# A nanobody on a helix of a YCII-related protein

The nanobody covered one face of a helix, and the loop just beyond it, on a bacterial YCII-related domain-containing protein. Small side chains lined the middle of this surface, with larger hydrophobic and polar ones around them.

Target sequence: MNEYALIMRHEDGTKIASPEQMQIWMKQTMDWIGSIAAQNKFVSGTGLPFDDALVVHSNNMVTNGPFGEIKETIGGFVIVKAESAHEAAEFAKGCPVLQGEGNTMEVRRIAKNDGTHQKFKRPL

Starting nanobody (VHH): QVQLVESGGGLVQAGGSLRLSCVVSGSISDNIVMGWYRQAPGKQRELVAAITSSGTEYYVDSVKGRFTISKDNAKKTVYLQMNSLKPEDTADYFCNLRNILNPGEQVWGQGTQVTVSS

All structures came from modelling, and effects on binding were predicted by scoring those interfaces, not measured. Residues are numbered sequentially along each chain, without an antibody numbering scheme.

At the start, the binder's CDR1 lay against target Met30, Gly34 and Ala38, while CDR2 ran from Asp31 to Gln39. CDR3 reached target Met30, Ile33, Gly34 and Phe42, and its Arg98 hydrogen-bonded to target Asn40 and the backbone of Ala37.

## The CDR loops along the helix

Step 1 combined M34V in CDR1 with E105D in CDR3. Neither Met34 nor Glu105 of the binder had a steady contact with the target. M34V with E105D — predicted call: better. The new side chains also stayed off the target, but binder Thr56 now met Ser35, Leu101 reached Ile33, and Ile100 traded Met30 for Ala37. The mutations may have acted indirectly by resettling the loops, though neither was tried alone. Both were carried forward.

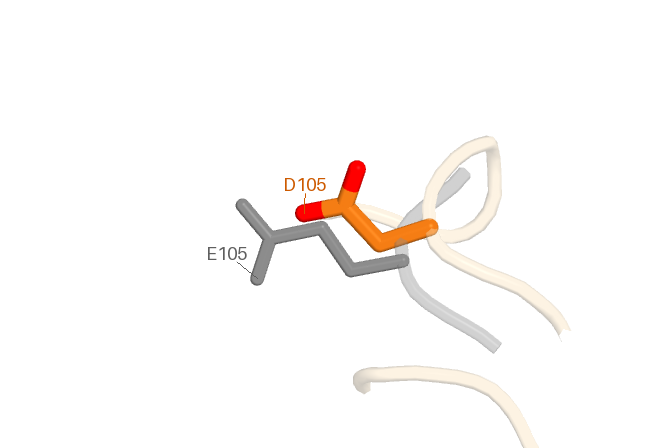
Close-up of E105D, with the old side chain gray and the new one orange; target residues, blue in these views, are too distant to appear here. Each close-up shows one of several predicted models, with close polar atoms joined by dashes; a bond that most other predictions lack is treated as absent in the text.

Step 2 made V33A and T52S, where binder Val33 had rested on target Ala38 and Thr52 on Gly34. It seemed from the prediction that this variant bound much less strongly than the best design so far. No reliable binding position emerged, and the pair was dropped. Alanine and glycine offer little bulk, so trimming the side chains facing them may have left gaps.

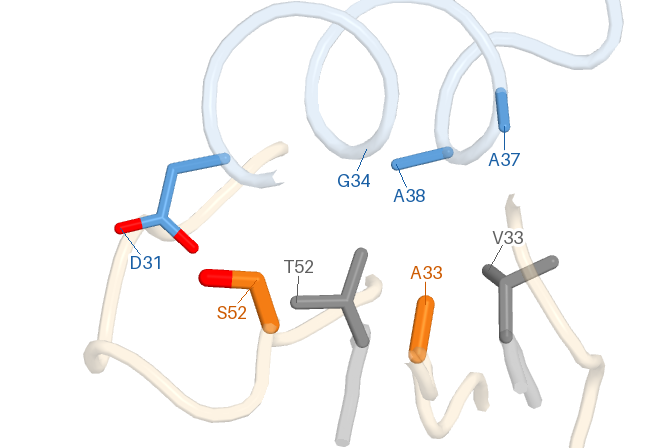
V33A and T52S beside target Asp31, Gly34, Ala37 and Ala38.

Step 3 introduced Y58I, I100W and L101Y. Binder Tyr58 had lain against target Ala38 and Gln39, Ile100 against Ile33, Gly34 and Ala37, and Leu101 against Met30, Ile33 and Phe42. For the complex, the set was predicted to reduce affinity sharply. The model could not place the variant with confidence, and it was discarded. Large rings in CDR3 might have crowded the helix, but the loss of Tyr58 could also have been responsible.

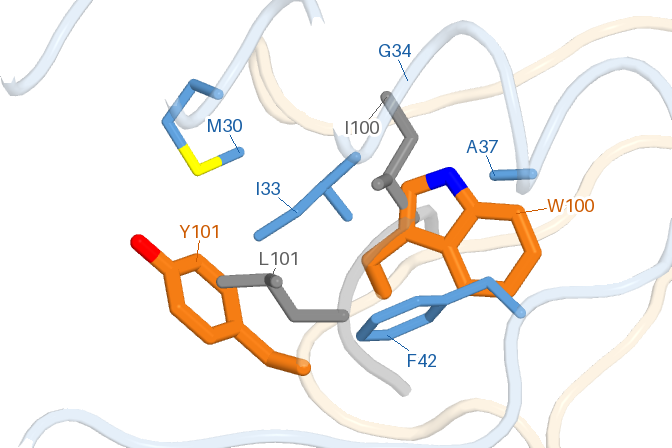
I100W and L101Y, laid onto the earlier design's pose, near target Met30, Ile33, Gly34, Ala37 and Phe42.

Step 4 brought together V33L, T56R and R98H. Binder Val33 had touched target Ala38, Thr56 had touched Ser35, and Arg98 had hydrogen-bonded to Asn40. All three together — predicted call: much worse. The binding arrangement became uncertain, and none was kept. Histidine may have been too short to reach Asn40, or the longer side chains at 33 and 56 may have fitted poorly.

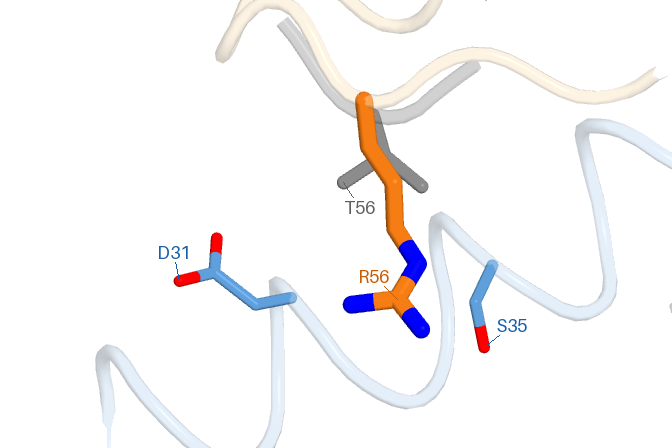
T56R, laid onto the earlier design's pose, near target Asp31 and Ser35.

## Side chains flanking the helix

Step 5 was Y58F alone, removing the hydroxyl from the CDR2 ring that lay on target Ala38 and Gln39. The variant appeared, in the model, to bind far more weakly than the best design so far. The nanobody shifted, putting Phe58 against target Asp31 and Ser35. Binder Val33 and Ala50 left Ala38, and Thr52 left Gly34 to hydrogen-bond with Asp31. Framework Leu47 and Tyr37 met Ala38 instead, the latter through a hydrogen bond to its backbone.

The hydroxyl may have helped hold the ring near the polar end of the helix, although Tyr58 had shown no hydrogen bond to the target. Tyrosine was retained.

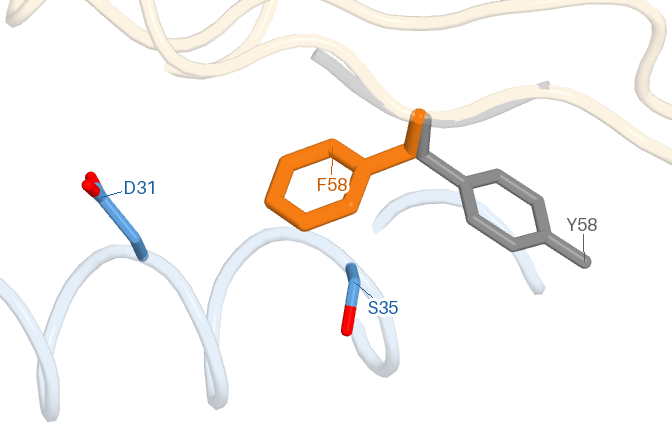
Y58F near target Asp31 and Ser35, with the old binder laid onto the new pose.

Step 6 made L101K, at the CDR3 leucine that contacted target Met30, Ile33 and Phe42. In the complex, this was computed to be a strongly affinity-reducing mutation. No dependable pose was found, and leucine stayed. Those target side chains form a greasy patch, where a lysine would probably give up water around its charge without gaining a partner.

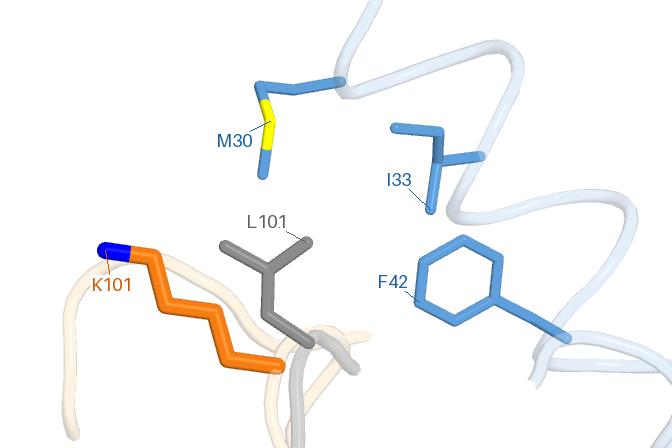
L101K facing target Met30, Ile33 and Phe42.

Step 7 made T56I in CDR2, where threonine had touched target Ser35. T56I — predicted call: better. Ile56 kept that contact and also reached target Asp31, one helical turn away. Isoleucine shares threonine's branching but is longer and nonpolar, so it probably covered more of the helix with little disturbance to the binder's backbone. It joined the best design so far.

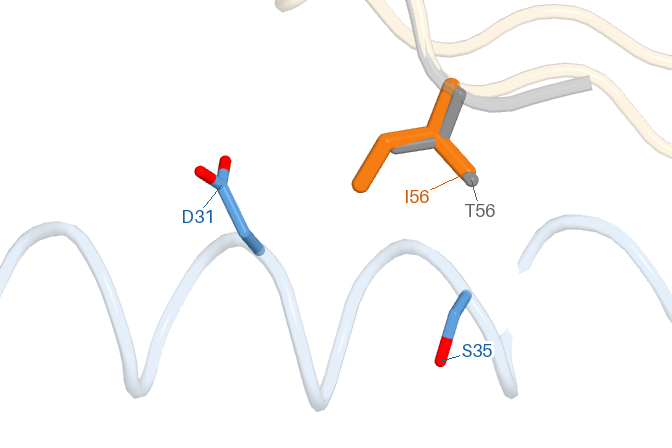
T56I alongside target Asp31 and Ser35.

## The alanine face and the loop beyond it

Step 8 combined V33T, I100M and L101Q. Binder Val33 now sat on target Ala37 and Ala38, Ile100 on Ile33, Gly34 and Ala37, and Leu101 on Met30, Ile33 and Phe42. The prediction suggested much weaker binding than for the best design so far. The variant lacked a credible docking position and was set aside. Threonine and glutamine brought polar groups to nonpolar surfaces, a plausible cost that could not be separated from the effect of the more flexible methionine.

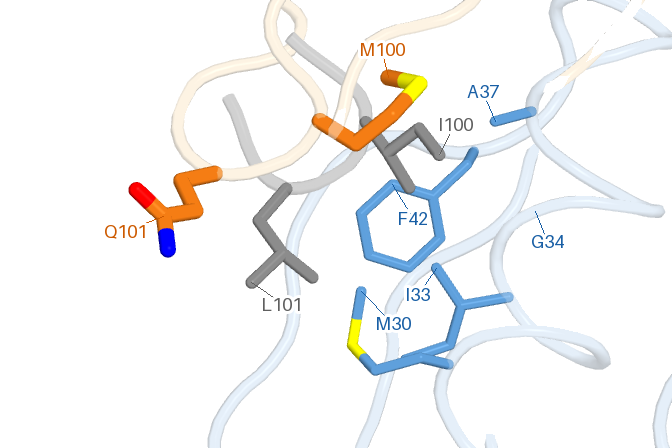
I100M and L101Q, laid onto the earlier design's pose, by target Met30, Ile33, Gly34, Ala37 and Phe42.

Step 9 made V33Y, R98S and P103Q. Binder Val33 had covered target Ala37 and Ala38, Arg98 had bonded to Asn40, and Pro103 had touched Val43. For the bound nanobody, the combination was predicted to lower affinity greatly. Its placement was unresolved, and it was not pursued. Tyrosine may have been too bulky, serine too short for Asn40, or CDR3 too loose without its proline.

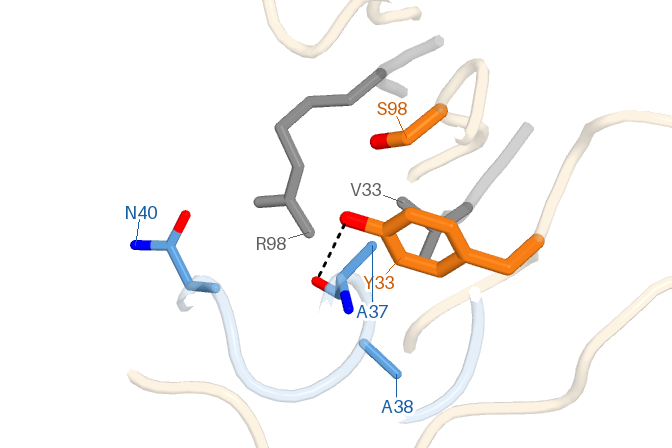
V33Y and R98S near target Ala37, Ala38 and Asn40.

Step 10 was S54G, at a CDR2 serine that hydrogen-bonded to target Asp31. S54G — predicted call: worse. Gly54 made no lasting contact with the target. Losing the hydroxyl that paired with the carboxylate was the simplest explanation, perhaps along with extra loop flexibility. Ser54 remained.

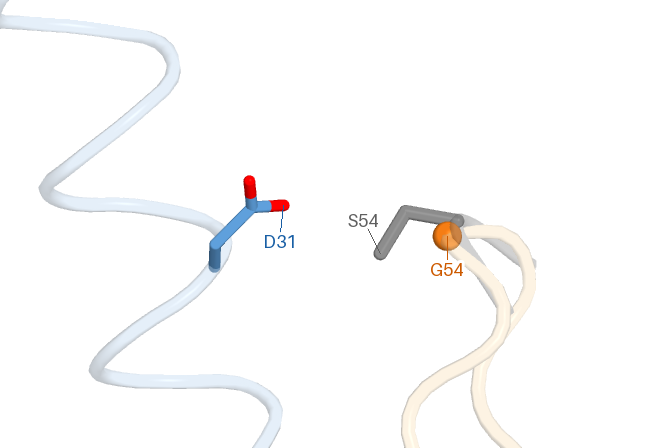
S54G next to target Asp31.

Step 11 introduced Y58M, R98T and I100L. Binder Tyr58 had met target Ala38 and Gln39, Arg98 had bonded to Asn40, and Ile100 had lain over Ile33, Gly34 and Ala37. This variant seemed, by computation, to bind far less strongly than the best design so far. It yielded no trustworthy complex and was dropped. Threonine, like histidine and serine, lacks arginine's reach, though the changed shapes at 58 and 100 could have mattered as much.

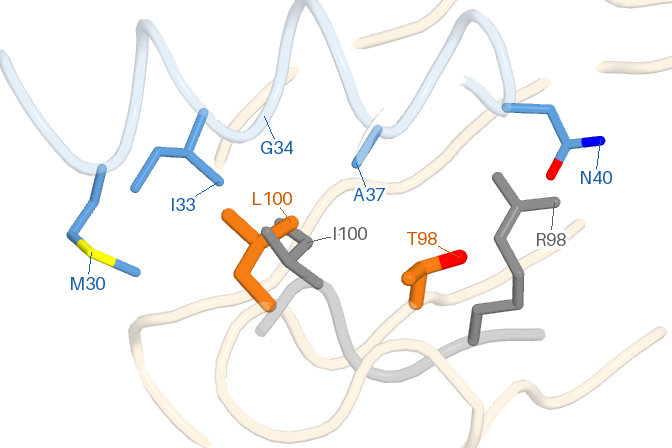
I100L and R98T near target Met30, Ile33, Gly34, Ala37 and Asn40.

## The rim of the interface

Step 12 paired Y58S with L101W. Binder Tyr58 had contacted target Ala38 and Gln39, and Leu101 the patch of Met30, Ile33 and Phe42. In the complex, the pair was predicted to be affinity-reducing. Ser58 held only Ala38, while Trp101 kept the patch and extended to target Gly45. Binder Ile100 gained Phe42 but left Gly34, Val33 lost Ala38, and Pro103 lost Val43. The patch apparently could accommodate a large nonpolar ring, but the added reach may not have repaid the lost contacts. Neither mutation was kept.

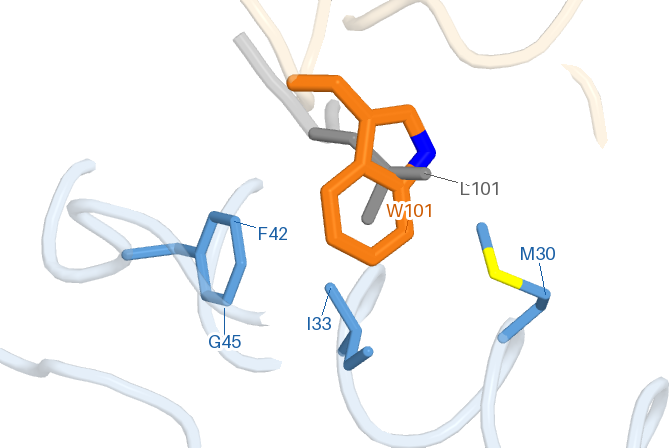
L101W against target Met30, Ile33, Phe42 and Gly45.

Step 13 made Y58I, I100Y and P103Q. Binder Tyr58 had rested on target Ala38 and Gln39, Ile100 on Ile33, Gly34 and Ala37, and Pro103 on Val43. This trio — predicted call: much worse. No convincing bound structure was obtained, and the variant was discarded. It echoed step 3 in pairing Ile58 with a ring at 100, so either feature, or the missing proline, could have been the cause.

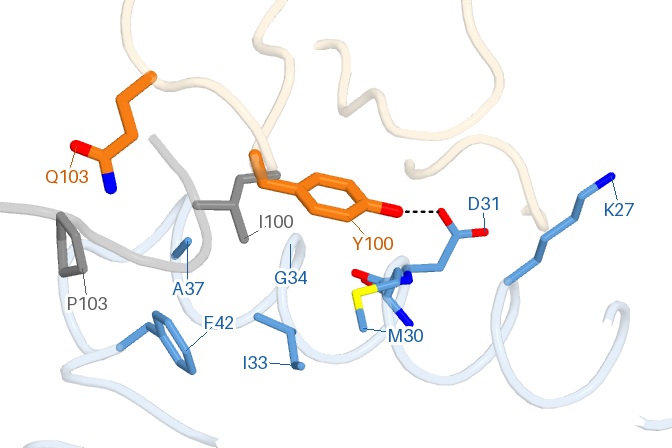
I100Y and P103Q near target Lys27, Met30, Asp31, Ile33, Gly34, Ala37 and Phe42.

Step 14 combined N31E, E57I and G104S. Binder Asn31 had touched target Met30, whereas Glu57 and Gly104 had no persistent contacts. It seemed from the model that the variant bound more strongly than the best design so far. Glu31 still lay on Met30, Ile57 and Ser104 stayed off the target, and binder Val33 lost Ala37. These contacts did not explain the gain, and no single mutation could be credited. All three were carried forward.

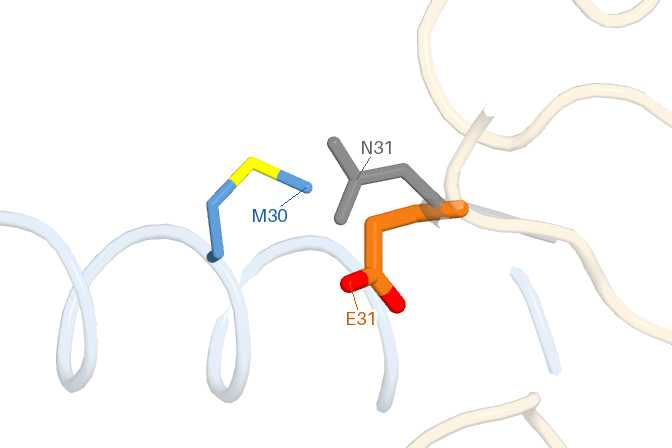
N31E beside target Met30.

Step 15 made A50F, I56T and L101M. Binder Ala50 had faced target Ala38, Ile56 had spanned Asp31 and Ser35, and Leu101 had met Met30, Ile33 and Phe42. For the complex, the computed effect was a large reduction in affinity. The model settled on no clear orientation, and the set was dropped. Thr56 had been compatible with a defined pose earlier, so suspicion fell more on Phe50 crowding Ala38, or on methionine fitting the patch less well.

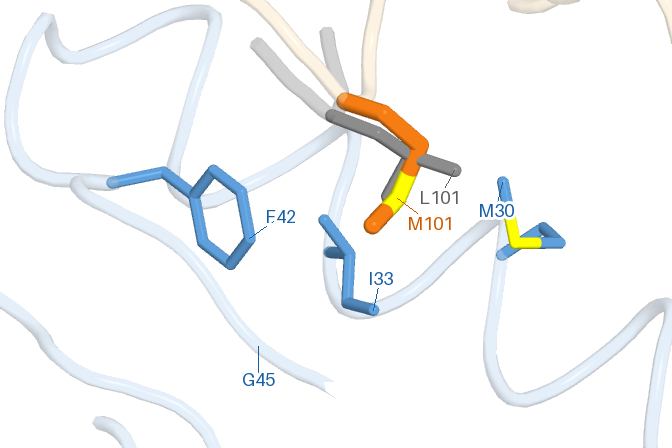
L101M near target Met30, Ile33, Phe42 and Gly45.

## The whole interface

The best design overall came from step 14 and carried N31E, M34V, T56I, E57I, G104S and E105D. Its interface was modelled with confidence, and it was predicted to bind far better than the starting nanobody.

Final sequence: QVQLVESGGGLVQAGGSLRLSCVVSGSISDEIVVGWYRQAPGKQRELVAAITSSGIIYYVDSVKGRFTISKDNAKKTVYLQMNSLKPEDTADYFCNLRNILNPSDQVWGQGTQVTVSS

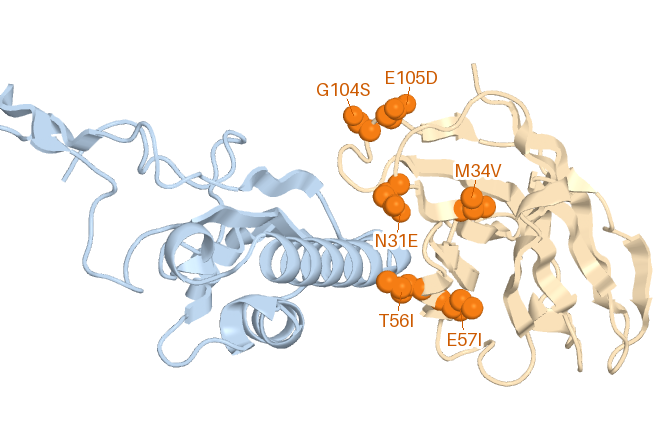
The final complex, with the target pale blue, the binder pale orange and the side chains that differ from the start as orange spheres.

The predictions favored compact binder side chains over the flat helix face: Val33 and Ala50 on target Ala38, Thr52 on Gly34, and Ile100 on Gly34 and Ala37. They also favored the long, hydrogen-bonding Arg98 at target Asn40 and the Ala37 backbone, and Pro103 by Phe42 and Val43. These positions were only ever mutated in combinations, so their individual importance remained an inference.

Single mutations gave firmer evidence. The predictions favored nonpolar leucine at 101 for target Met30, Ile33 and Phe42, tyrosine at 58 for Ala38 and Gln39, and isoleucine over threonine at 56 for Asp31 and Ser35. Serine was preferred to glycine at 54, although its bond to Asp31 was not among the final model's contacts. The predictions argued against a charge in the hydrophobic patch, removal of the Tyr58 hydroxyl and, less certainly, shortening Arg98 or resizing the side chains that sat over the middle of the helix.